# Mutating a nanobody against a PepSY domain

The target was a PepSY domain-containing protein from Methylocystaceae: MARRADPSGGVDCLNGREARRAIAEKRAVTLAQALRTARDAWPGEVIDYRLCTYDGRVAYELTLLADDGRVGRVRVSASDGALLGVR

The starting nanobody, numbered sequentially along its chain: QVQLVESGGGVVQPGRSLRLSCAASGSNFIIDIAGWYRQAPGKQRELVASIIVFESHINYADSVKGRFTISRDNSKNTMYLQMNSLKPEDTAVYYCYATVDYDDSSSSSTGSAYWGQGTQVTVSS

Backbone model:
């Protein structure tokens, strides 16, 4: 079955079970590695994570909650753990 | 829905130990990430310890390394924080938290973060 683009356009995200399996099978860097990259860029604690495809490349989308209530969203490469963006 | 309930807080003298428990209840959920935060009066909430369950990865705040230990009992959906060599600086309300994943085809990631009500730990003579 052909997959629909989600409302963000060109983004297709794994569900939680699929994400954990991809990590366990080493098709993505560990969540711990991704969180180290994310926290260095945007200090906070993770409240959500996703593995998503952007133009054929897989990345973590991490949502972090700061101690003052601000929410940050950080994208980290699933292939090497490099920071891709903060918004 | 998932509920987290802490227990095990109390008043103890410096150098003593306490063990906190965090019991998770609900249906059809998996805990992905769990941990403990604390907040002392007039201070911001800070991380004490966390675990990424499916990776068995544990992280501790520097101020508690070597003194505190996080652990889990899968059979009871319960997480523990063993706090040894307690100091007055450890006085705070301790909160457990977890992110959970539901077996729900409409979800594309972990479900939601949940927090407990908090349990008071007081270390004083």
């Amino acid at each position: 079955m052909a997959r629909r683009a989600d409302p963000s356009g060109g983004v297709d995200c794994l569900n939680g079970r699929e994400a954990r399996r991809a990590i366990a099978e080493k098709r993505a860097v560990t969540l711990a590695q991704a969180l180290r990259t994310a926290r260095d860029a945007w200090p906070g604690e993770v409240i959500d994570y996703r593995l998503c495809t952007y133009d054929g490349r897989v990345a973590y989308e991490l949502t972090l909650l700061a101690d003052d209530g601000r929410v940050g969203r950080v994208r980290v490469s699933a292939s090497d753990g490099a920071l891709l963006g903060v918004r | 829905q998932v509920q987290l309930v802490e227990s095990g807080g109390g008043v103890v003298q410096p150098g003593r130990s306490l063990r906190l428990s965090c019991a998770a209840s609900g249906s059809n959920f998996i805990i992905d990430i769990a941990g403990w935060y604390r907040q002392a009066p007039g201070k911001q909430r800070e991380l004490v310890a966390s675990i990424i369950v499916f990776e068995s990865h544990i992280n501790y705040a520097d101020s508690v390394k070597g003194r505190f230990t996080i652990s889990r009992d899968n059979s009871k959906n319960t997480m523990y924080l063993q706090m040894n060599s307690l100091k007055p600086e450890d006085t705070a309300v301790y909160y457990c938290y977890a992110t959970v994943d539901y077996d729900d085809s409409s979800s594309s990631s972990t479900g939601s973060a949940y927090w407990g009500q908090g349990t008071q730990v007081t270390v004083s003579s």

Every structure and outcome here, and so every statement about binding, is a computer prediction rather than a measurement.

## 1. Ser108Glu + Ala113Pro

We began in the binder's CDR3, where Ser108 grazed the target around Asn15 and Arg50, and Ala113 lay against target Ile47. This mutant scored above the starting design and became the running best.

Glu108 found no lasting partner, and Pro113 kept the Ile47 contact. Elsewhere, binder Asp32 gained a hydrogen bond to target Tyr49, and binder Asn59 gained one to target Glu45. Proline may have stiffened the loop, but the mutated residues' own contacts did not explain the gain.

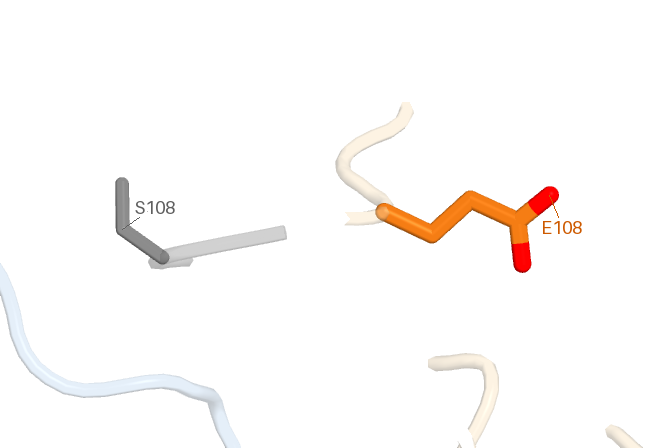
Ser108Glu, with the old side chain gray and the new one orange; target residues, blue in these close-ups, are too distant to appear. Only one of the repeated predictions is pictured each time, with dashes for its possible hydrogen bonds; the text counts only contacts that most of the models share.

## 2. Phe54Tyr + Asp103Gln

Phe54, in CDR2, nestled among the target's Arg20, Ile23, Leu31 and Tyr49, while Asp103, in CDR3, just reached target Arg17. The pair scored below the running best and was dropped.

Tyr54 kept only Arg20, and Gln103 remained marginal. The added hydroxyl may have fitted poorly in that largely greasy patch, or removing a negative charge near an arginine may have been the cost.

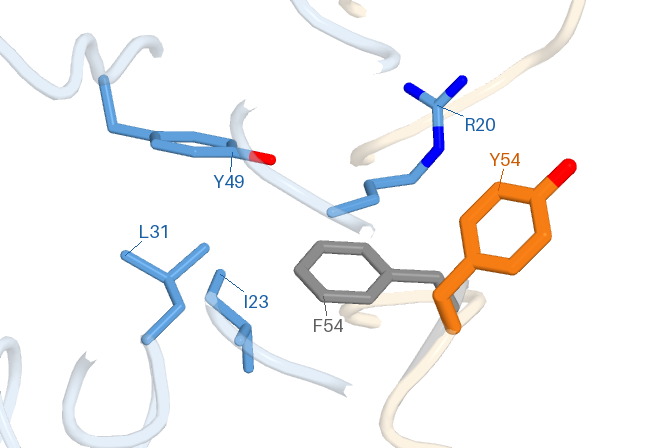
Phe54Tyr beside target Arg20, Ile23, Leu31 and Tyr49.

## 3. Asp32Leu + Pro113Arg

In CDR1, Asp32 formed a salt bridge with target Arg20 and a hydrogen bond with target Tyr49. Pro113 rested on target Ile47. Replacing them sent the score far below the running best.

Arg113 still leaned on Ile47, but Leu32 hardly reached either former partner. Leucine is about the size of aspartate and has none of its polar chemistry, so I suspect position 32, although the arginine could have contributed.

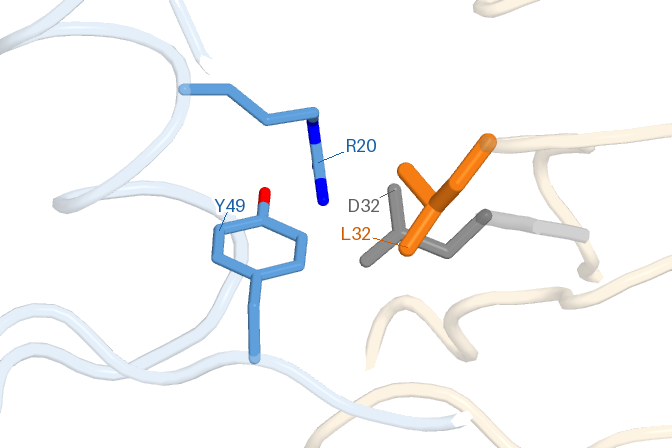
Asp32Leu with target Arg20 and Tyr49.

## 4. Tyr97Trp + Ser109Asn

Tyr97, at the base of CDR3, skimmed the target strand from Glu45 to Ile47, and Ser109 hydrogen-bonded to target Arg50. The mutant scored level with the running best, so we kept neither mutation.

The larger Trp97 settled against Glu45, while Asn109 had no steady partner. Perhaps gain and loss cancelled, or perhaps neither mattered much.

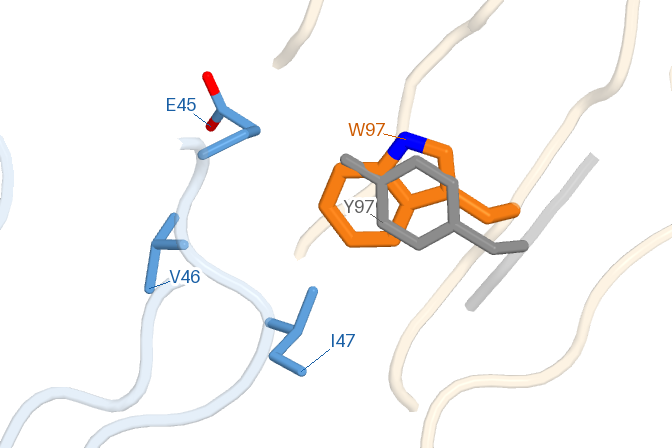
Tyr97Trp alongside target Glu45, Val46 and Ile47.

## 5. Thr99Leu + Gly111Lys

Staying in CDR3, Thr99 hydrogen-bonded to the backbone of target Ile47, and Gly111 hovered near target Asp48 and Arg50. Here the score rose above the running best, and both mutations were carried forward.

The binder shifted its pose. Leu99 now lay across the target's Val46, Ile47 and Tyr49, and Lys111 rested on Tyr49, despite approaching the like-charged Arg20. Together, the longer side chains probably covered enough of this hydrophobic strand to repay the lost hydrogen bond.

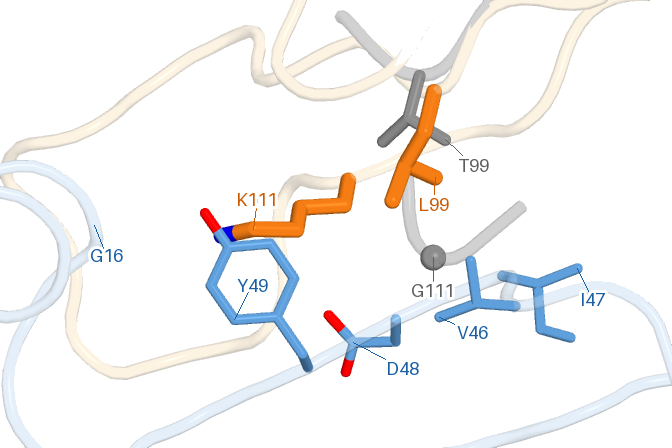
Thr99Leu and Gly111Lys with target Gly16 and the stretch from Val46 to Tyr49.

## 6. Tyr97Val + Asp104Leu

By now Tyr97 hydrogen-bonded to the backbone of target Val46. Asp104, in CDR3, made backbone hydrogen bonds with target Gly16 and Arg17, and salt bridges with Arg17 and Arg20. The score hardly moved, and the running best stood.

Val97 only brushed target Glu45, and Leu104 lost steady contact. However, the binder's neighboring Asp103 picked up a salt bridge to Arg17, which may have compensated. A residue with many contacts is not necessarily indispensable.

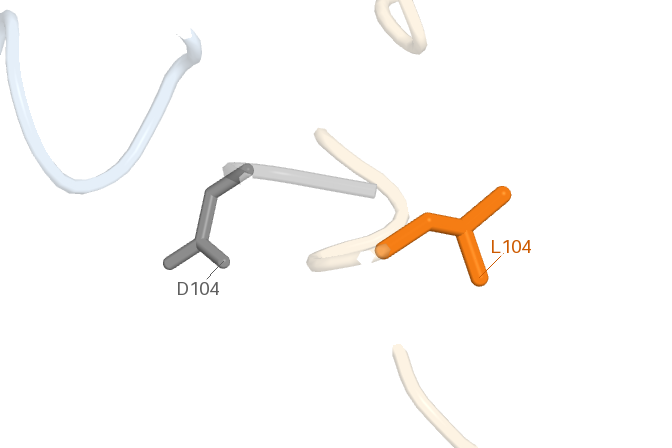
Asp104Leu, with no target residue near enough to draw.

## 7. Leu99His + Ser109Tyr

Leu99 covered the target's Val46, Ile47 and Tyr49, and Ser109 now hydrogen-bonded to target Asp48. This combination scored below the running best and was set aside.

His99 kept Tyr49 and hydrogen-bonded to Asp48, but gave up the aliphatic neighbors. Tyr109 found no stable contact. A polar ring probably suited the greasy strand less well than leucine, though binder Asp104 also lost its backbone bonds to the target.

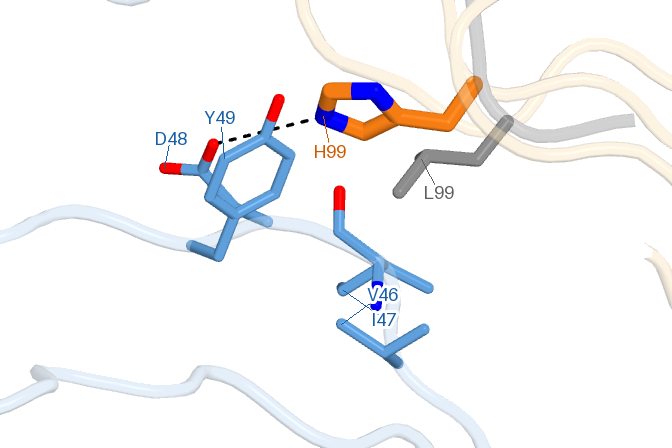
Leu99His with target Val46, Ile47, Asp48 and Tyr49.

## 8. Ile52Tyr + Glu55Gln

In CDR2, Ile52 sat on the target's helical Leu31 and Ala32. Glu55 hydrogen-bonded to their backbone and lay against target Ile23, Thr30 and Leu31. Far below the running best was where this mutant scored.

Tyr52 spread onto target Leu35 and Val46, but Gln55 nearly lost touch. The pose moved, and binder Asp32 lost its salt bridge to target Arg20. My reading is that the bulky ring may have levered the binder out of position.

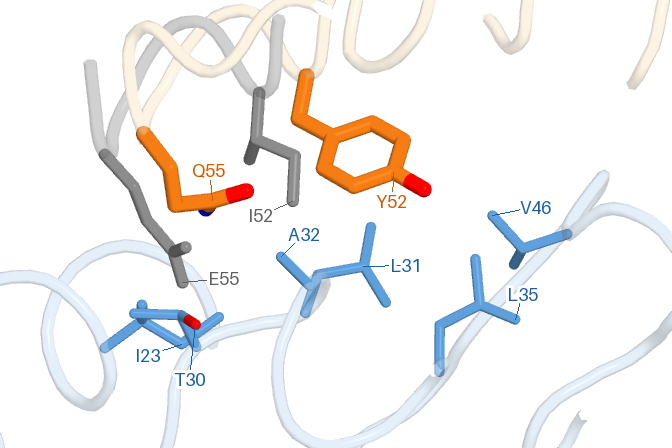
Ile52Tyr and Glu55Gln among target Ile23, Thr30, Leu31, Ala32, Leu35 and Val46.

## 9. Asp104Val + Pro113Leu

Asp104 engaged the target's Gly16, Arg17 and Arg20, and Pro113 sat on target Ile47. The result scored on a par with the running best, which we retained.

Val104 merely rested against Arg17, and Leu113 took over the Ile47 contact. Once more the salt bridges at 104 looked expendable, and position 113 seemed content with another nonpolar side chain.

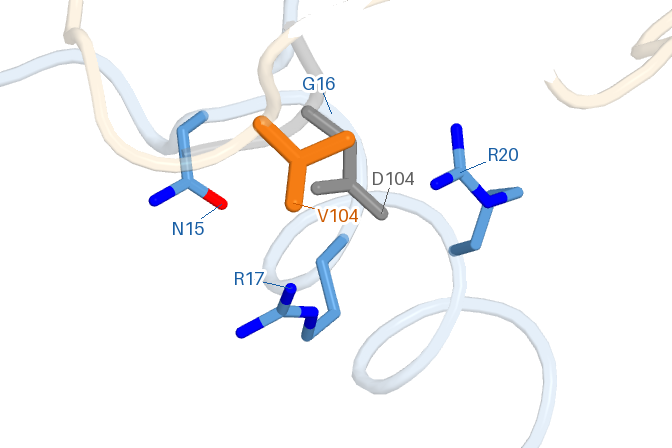
Asp104Val near target Asn15, Gly16, Arg17 and Arg20.

## 10. Phe54Asp + His57Trp

Back in CDR2, Phe54 occupied its patch between target Arg20, Ile23, Leu31 and Tyr49, while His57 touched target Ala32. The mutant scored neither clearly above nor below the running best and was not kept.

In a shifted pose, Asp54 had no steady contact. Trp57 stretched along the target helix over Ala32, Leu35 and Arg39, and hydrogen-bonded to target Glu45. One aromatic contact may have substituted for another.

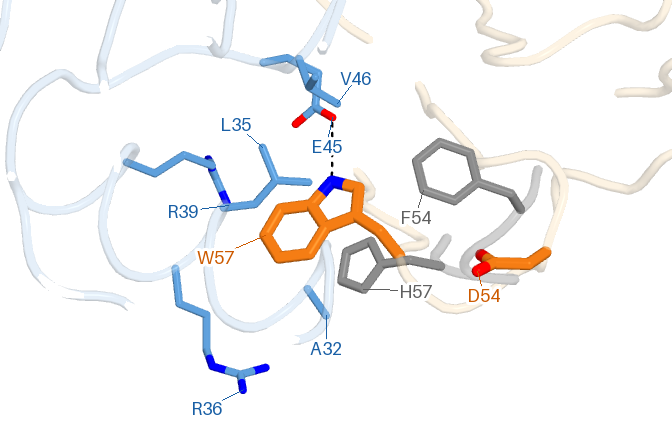
His57Trp and Phe54Asp with target Ala32, Leu35, Arg36, Arg39, Glu45 and Val46.

## 11. Glu55Val + Tyr97Ile

Both old side chains bonded to the target's backbone, Glu55 at Leu31 and Ala32, and Tyr97 at Val46. Exchanging them left the score essentially unchanged, along with the running best.

Val55 only grazed Leu31, and Ile97 held nothing steadily. The pose adjusted, bringing binder Ile33 onto target Ile47 and Tyr49, which perhaps offset the losses. Since Glu55 could go, Ile52Tyr became the stronger suspect in mutant 8.

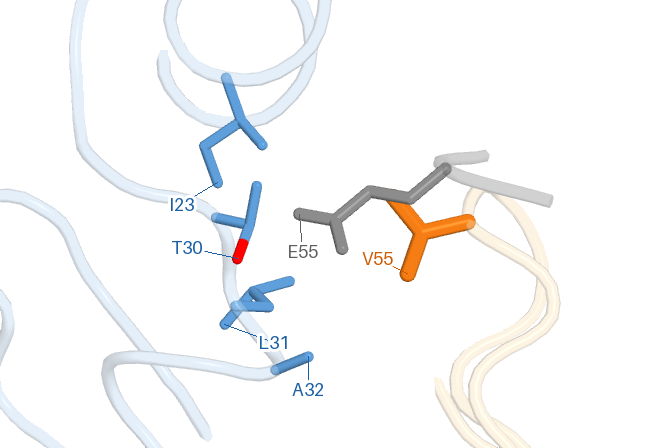
Glu55Val facing target Ile23, Thr30, Leu31 and Ala32.

## 12. Phe54Asn + Asp104Gly

These mutations removed Phe54's ring from the patch around target Ile23 and Leu31, and Asp104's carboxylate from target Arg17 and Arg20. The score stayed about level, and nothing was carried forward.

Asn54 just brushed Arg20, and Gly104 had no lasting contact. The binder resettled with its Ile33 on target Val46 and Tyr49. Apparently it could do without the ring at 54, so lost packing alone was a weak explanation for mutant 2.

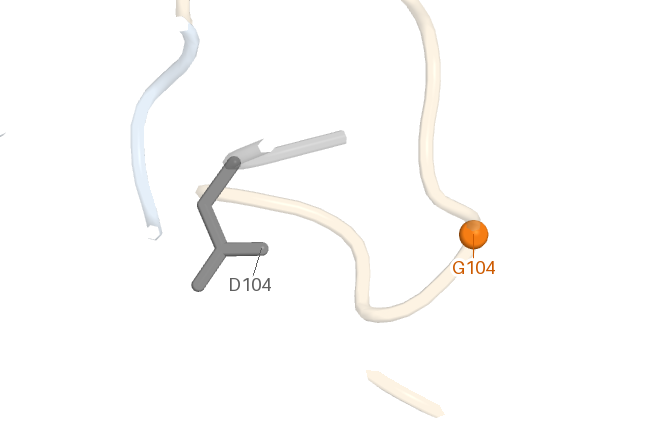
Asp104Gly, with the target too far away to be shown.

## 13. Ser107Asp + Pro113Ala

Ser107, in CDR3, lightly touched the target around Asn15 and Arg50. Pro113, on target Ile47, went back to its original alanine. This mutant roughly tied the score of the running best, which stayed in place.

Asp107 found no steady partner, and Ala113 still met Ile47. The proline therefore seemed unnecessary at this stage, a caution against crediting it for mutant 1.

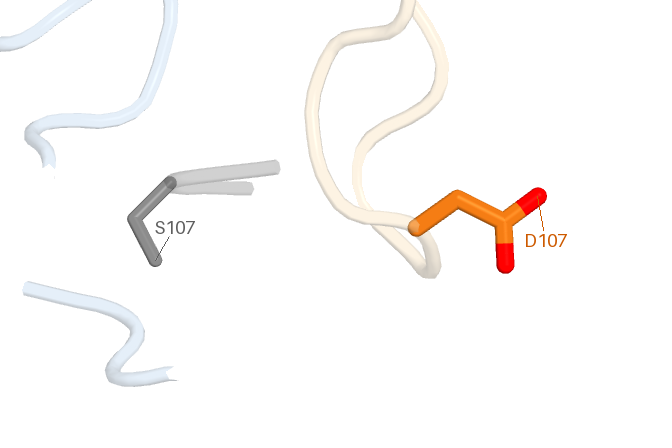
Ser107Asp, without any target residue in drawing range.

## 14. Glu55Tyr + Ser109Asp

Glu55 lay by target Ile23 and Thr30 and bonded to the backbone of Leu31 and Ala32, while Ser109 hydrogen-bonded to target Asp48. The mutant scored above the running best and took its place.

With the pose shifted, Tyr55 covered Ile23, Leu31 and Ala32 and kept a hydrogen bond to the Ala32 backbone. Asp109 formed a salt bridge with target Arg50. Both made chemical sense, since tyrosine offers a nonpolar face with a polar tip and aspartate complements arginine, but their contributions could not be separated.

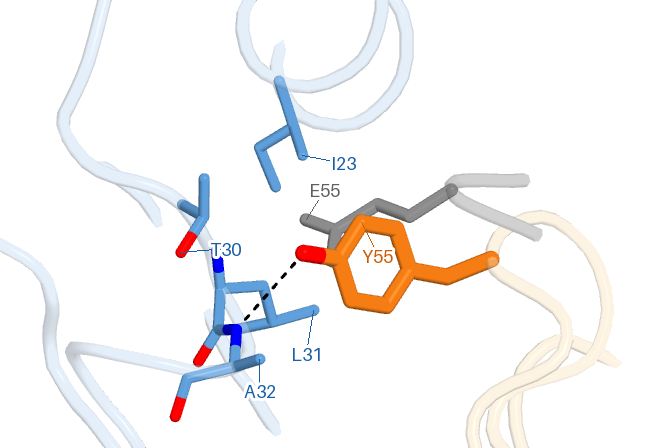
Glu55Tyr against target Ile23, Thr30, Leu31 and Ala32.

## 15. Asp101Leu + Ser106Asn

In CDR3, Asp101 held a salt bridge to target Arg20, whereas Ser106 had no steady contact. The score fell far below the running best, and we discarded the pair.

Asn106 stayed unengaged, and Leu101 scarcely reached Arg20. The binder's Ile30 and Asp32 lost their hold on that arginine too. Asp101 thus probably helped organize a whole cluster around Arg20.

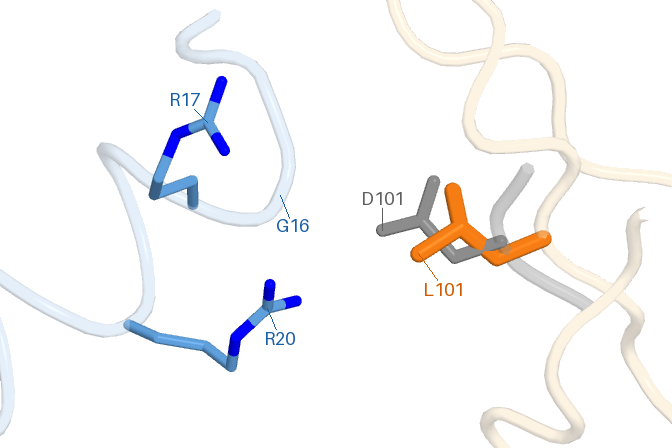
Asp101Leu near target Gly16, Arg17 and Arg20.

## 16. Asp32Trp + Ile33Tyr

In CDR1, Asp32 linked target Arg20 and Tyr49, and Ile33 lay on target Val46, Ile47 and Tyr49. With aromatics at both positions, the design scored far below the running best.

No reliable pose emerged, so I cannot describe new contacts. Most likely the large rings crowded a close-fitting region while also removing the charge that paired with Arg20.

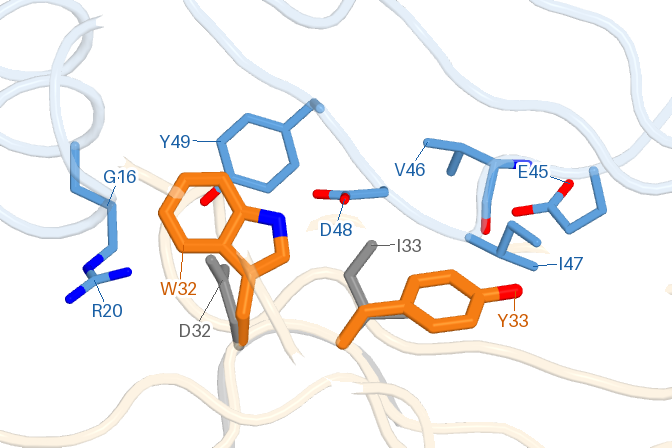
Ile33Tyr and Asp32Trp laid onto the earlier pose, with target Gly16, Arg20 and Glu45 through Tyr49.

## 17. Tyr55His + Asn59Pro

Tyr55 covered target Ile23, Leu31 and Ala32, and Asn59, also in CDR2, hydrogen-bonded to target Glu45. This one, too, scored well below the running best.

His55 kept Ile23 and Leu31 but exchanged Ala32 for a hydrogen bond to target Tyr49. Pro59 touched Glu45 without bonding to it, and binder Ser50 also lost its hydrogen bond there. Proline cannot donate a hydrogen bond and may have distorted the binder's strand, so it was the likelier culprit.

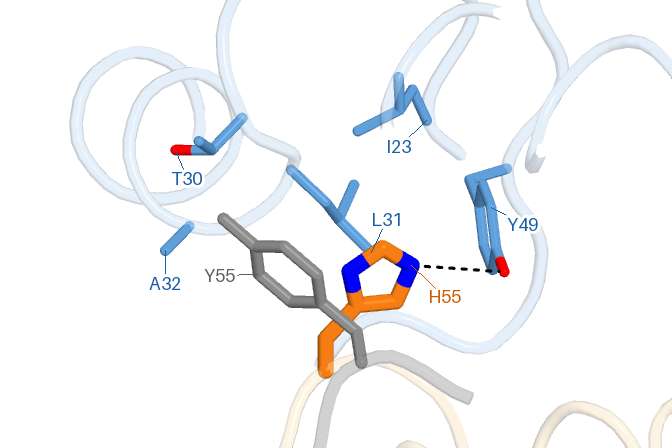
Tyr55His with target Ile23, Thr30, Leu31, Ala32 and Tyr49.

## 18. Leu99Ile + Asp103Pro

In the current pose, Leu99 rested against target Asp48, and Asp103 formed a salt bridge with target Arg17. The mutations brought a large drop, scoring below the running best, and were rejected.

Ile99 moved onto target Ile47, Pro103 hardly met Arg17, and binder Asp32 came close to the like-charged target Asp48. The lost salt bridge would fit with mutant 2, although proline's rigidity or isoleucine's branching could also have reshaped CDR3.

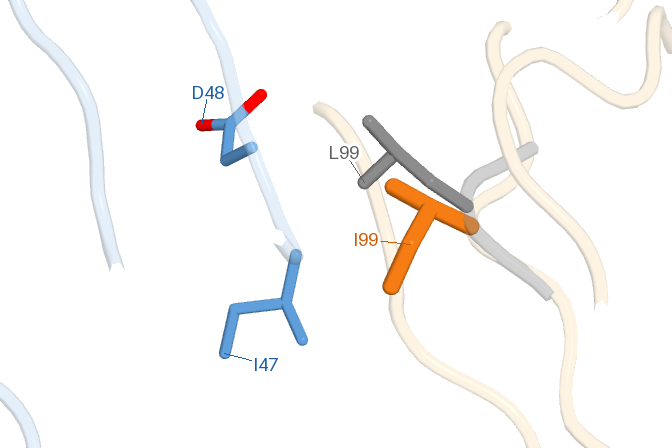
Leu99Ile beside target Ile47 and Asp48.

## 19. Ile30Asn + Asn59Trp

Ile30, in CDR1, leaned on target Arg20, and Asn59 hydrogen-bonded to target Glu45. The mutant scored far below the running best.

Asn30 barely reached Arg20, and Trp59 lay on Glu45 without the hydrogen bond. The binder's framework Gln44 also came away from target Asp67 and Asp68. As in mutant 17, losing the small polar donor at 59 may have mattered, though weaker packing on Arg20 was equally plausible.

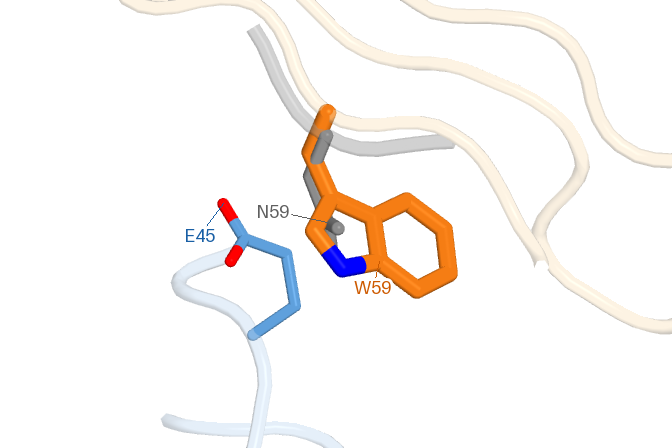
Asn59Trp next to target Glu45.

## What this target wants

The best design overall was mutant 14, carrying Glu55Tyr + Thr99Leu + Ser108Glu + Ser109Asp + Gly111Lys + Ala113Pro. It scored far above the start, with a confidently predicted interface.

Its sequence was: QVQLVESGGGVVQPGRSLRLSCAASGSNFIIDIAGWYRQAPGKQRELVASIIVFYSHINYADSVKGRFTISRDNSKNTMYLQMNSLKPEDTAVYYCYALVDYDDSSSEDTKSPYWGQGTQVTVSS

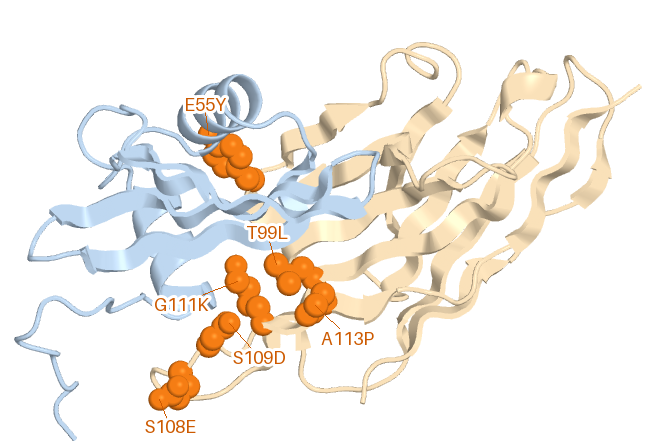
The final complex, with the target pale blue, the binder pale orange and the side chains that differ from the start as orange spheres.

Because mutations came in pairs, these lessons remain inferences. Above all, the predictions favored aspartates facing the target's arginines: binder Asp32 and Asp101 at Arg20, Asp103 at Arg17, and Asp109 at Arg50. Every mutant that replaced Asp32, Asp101 or Asp103 scored lower.

They also favored moderately sized hydrophobic residues, binder Ile33, Ile52 and Leu99, along the target strand from Val46 to Tyr49, with Tyr55 covering the helical patch of Ile23, Leu31 and Ala32. Binder Lys111 ended up paired with target Asp48, and the small donors Ser50 and Asn59 served target Glu45.

Binder positions 54, 97, 104 and 113 each accepted several side chains when tested. What the predictions argued against was bulky rings at 32, 33 and 52, proline or tryptophan at 59, proline at 103, and any loss of the paired aspartates that held target Arg20.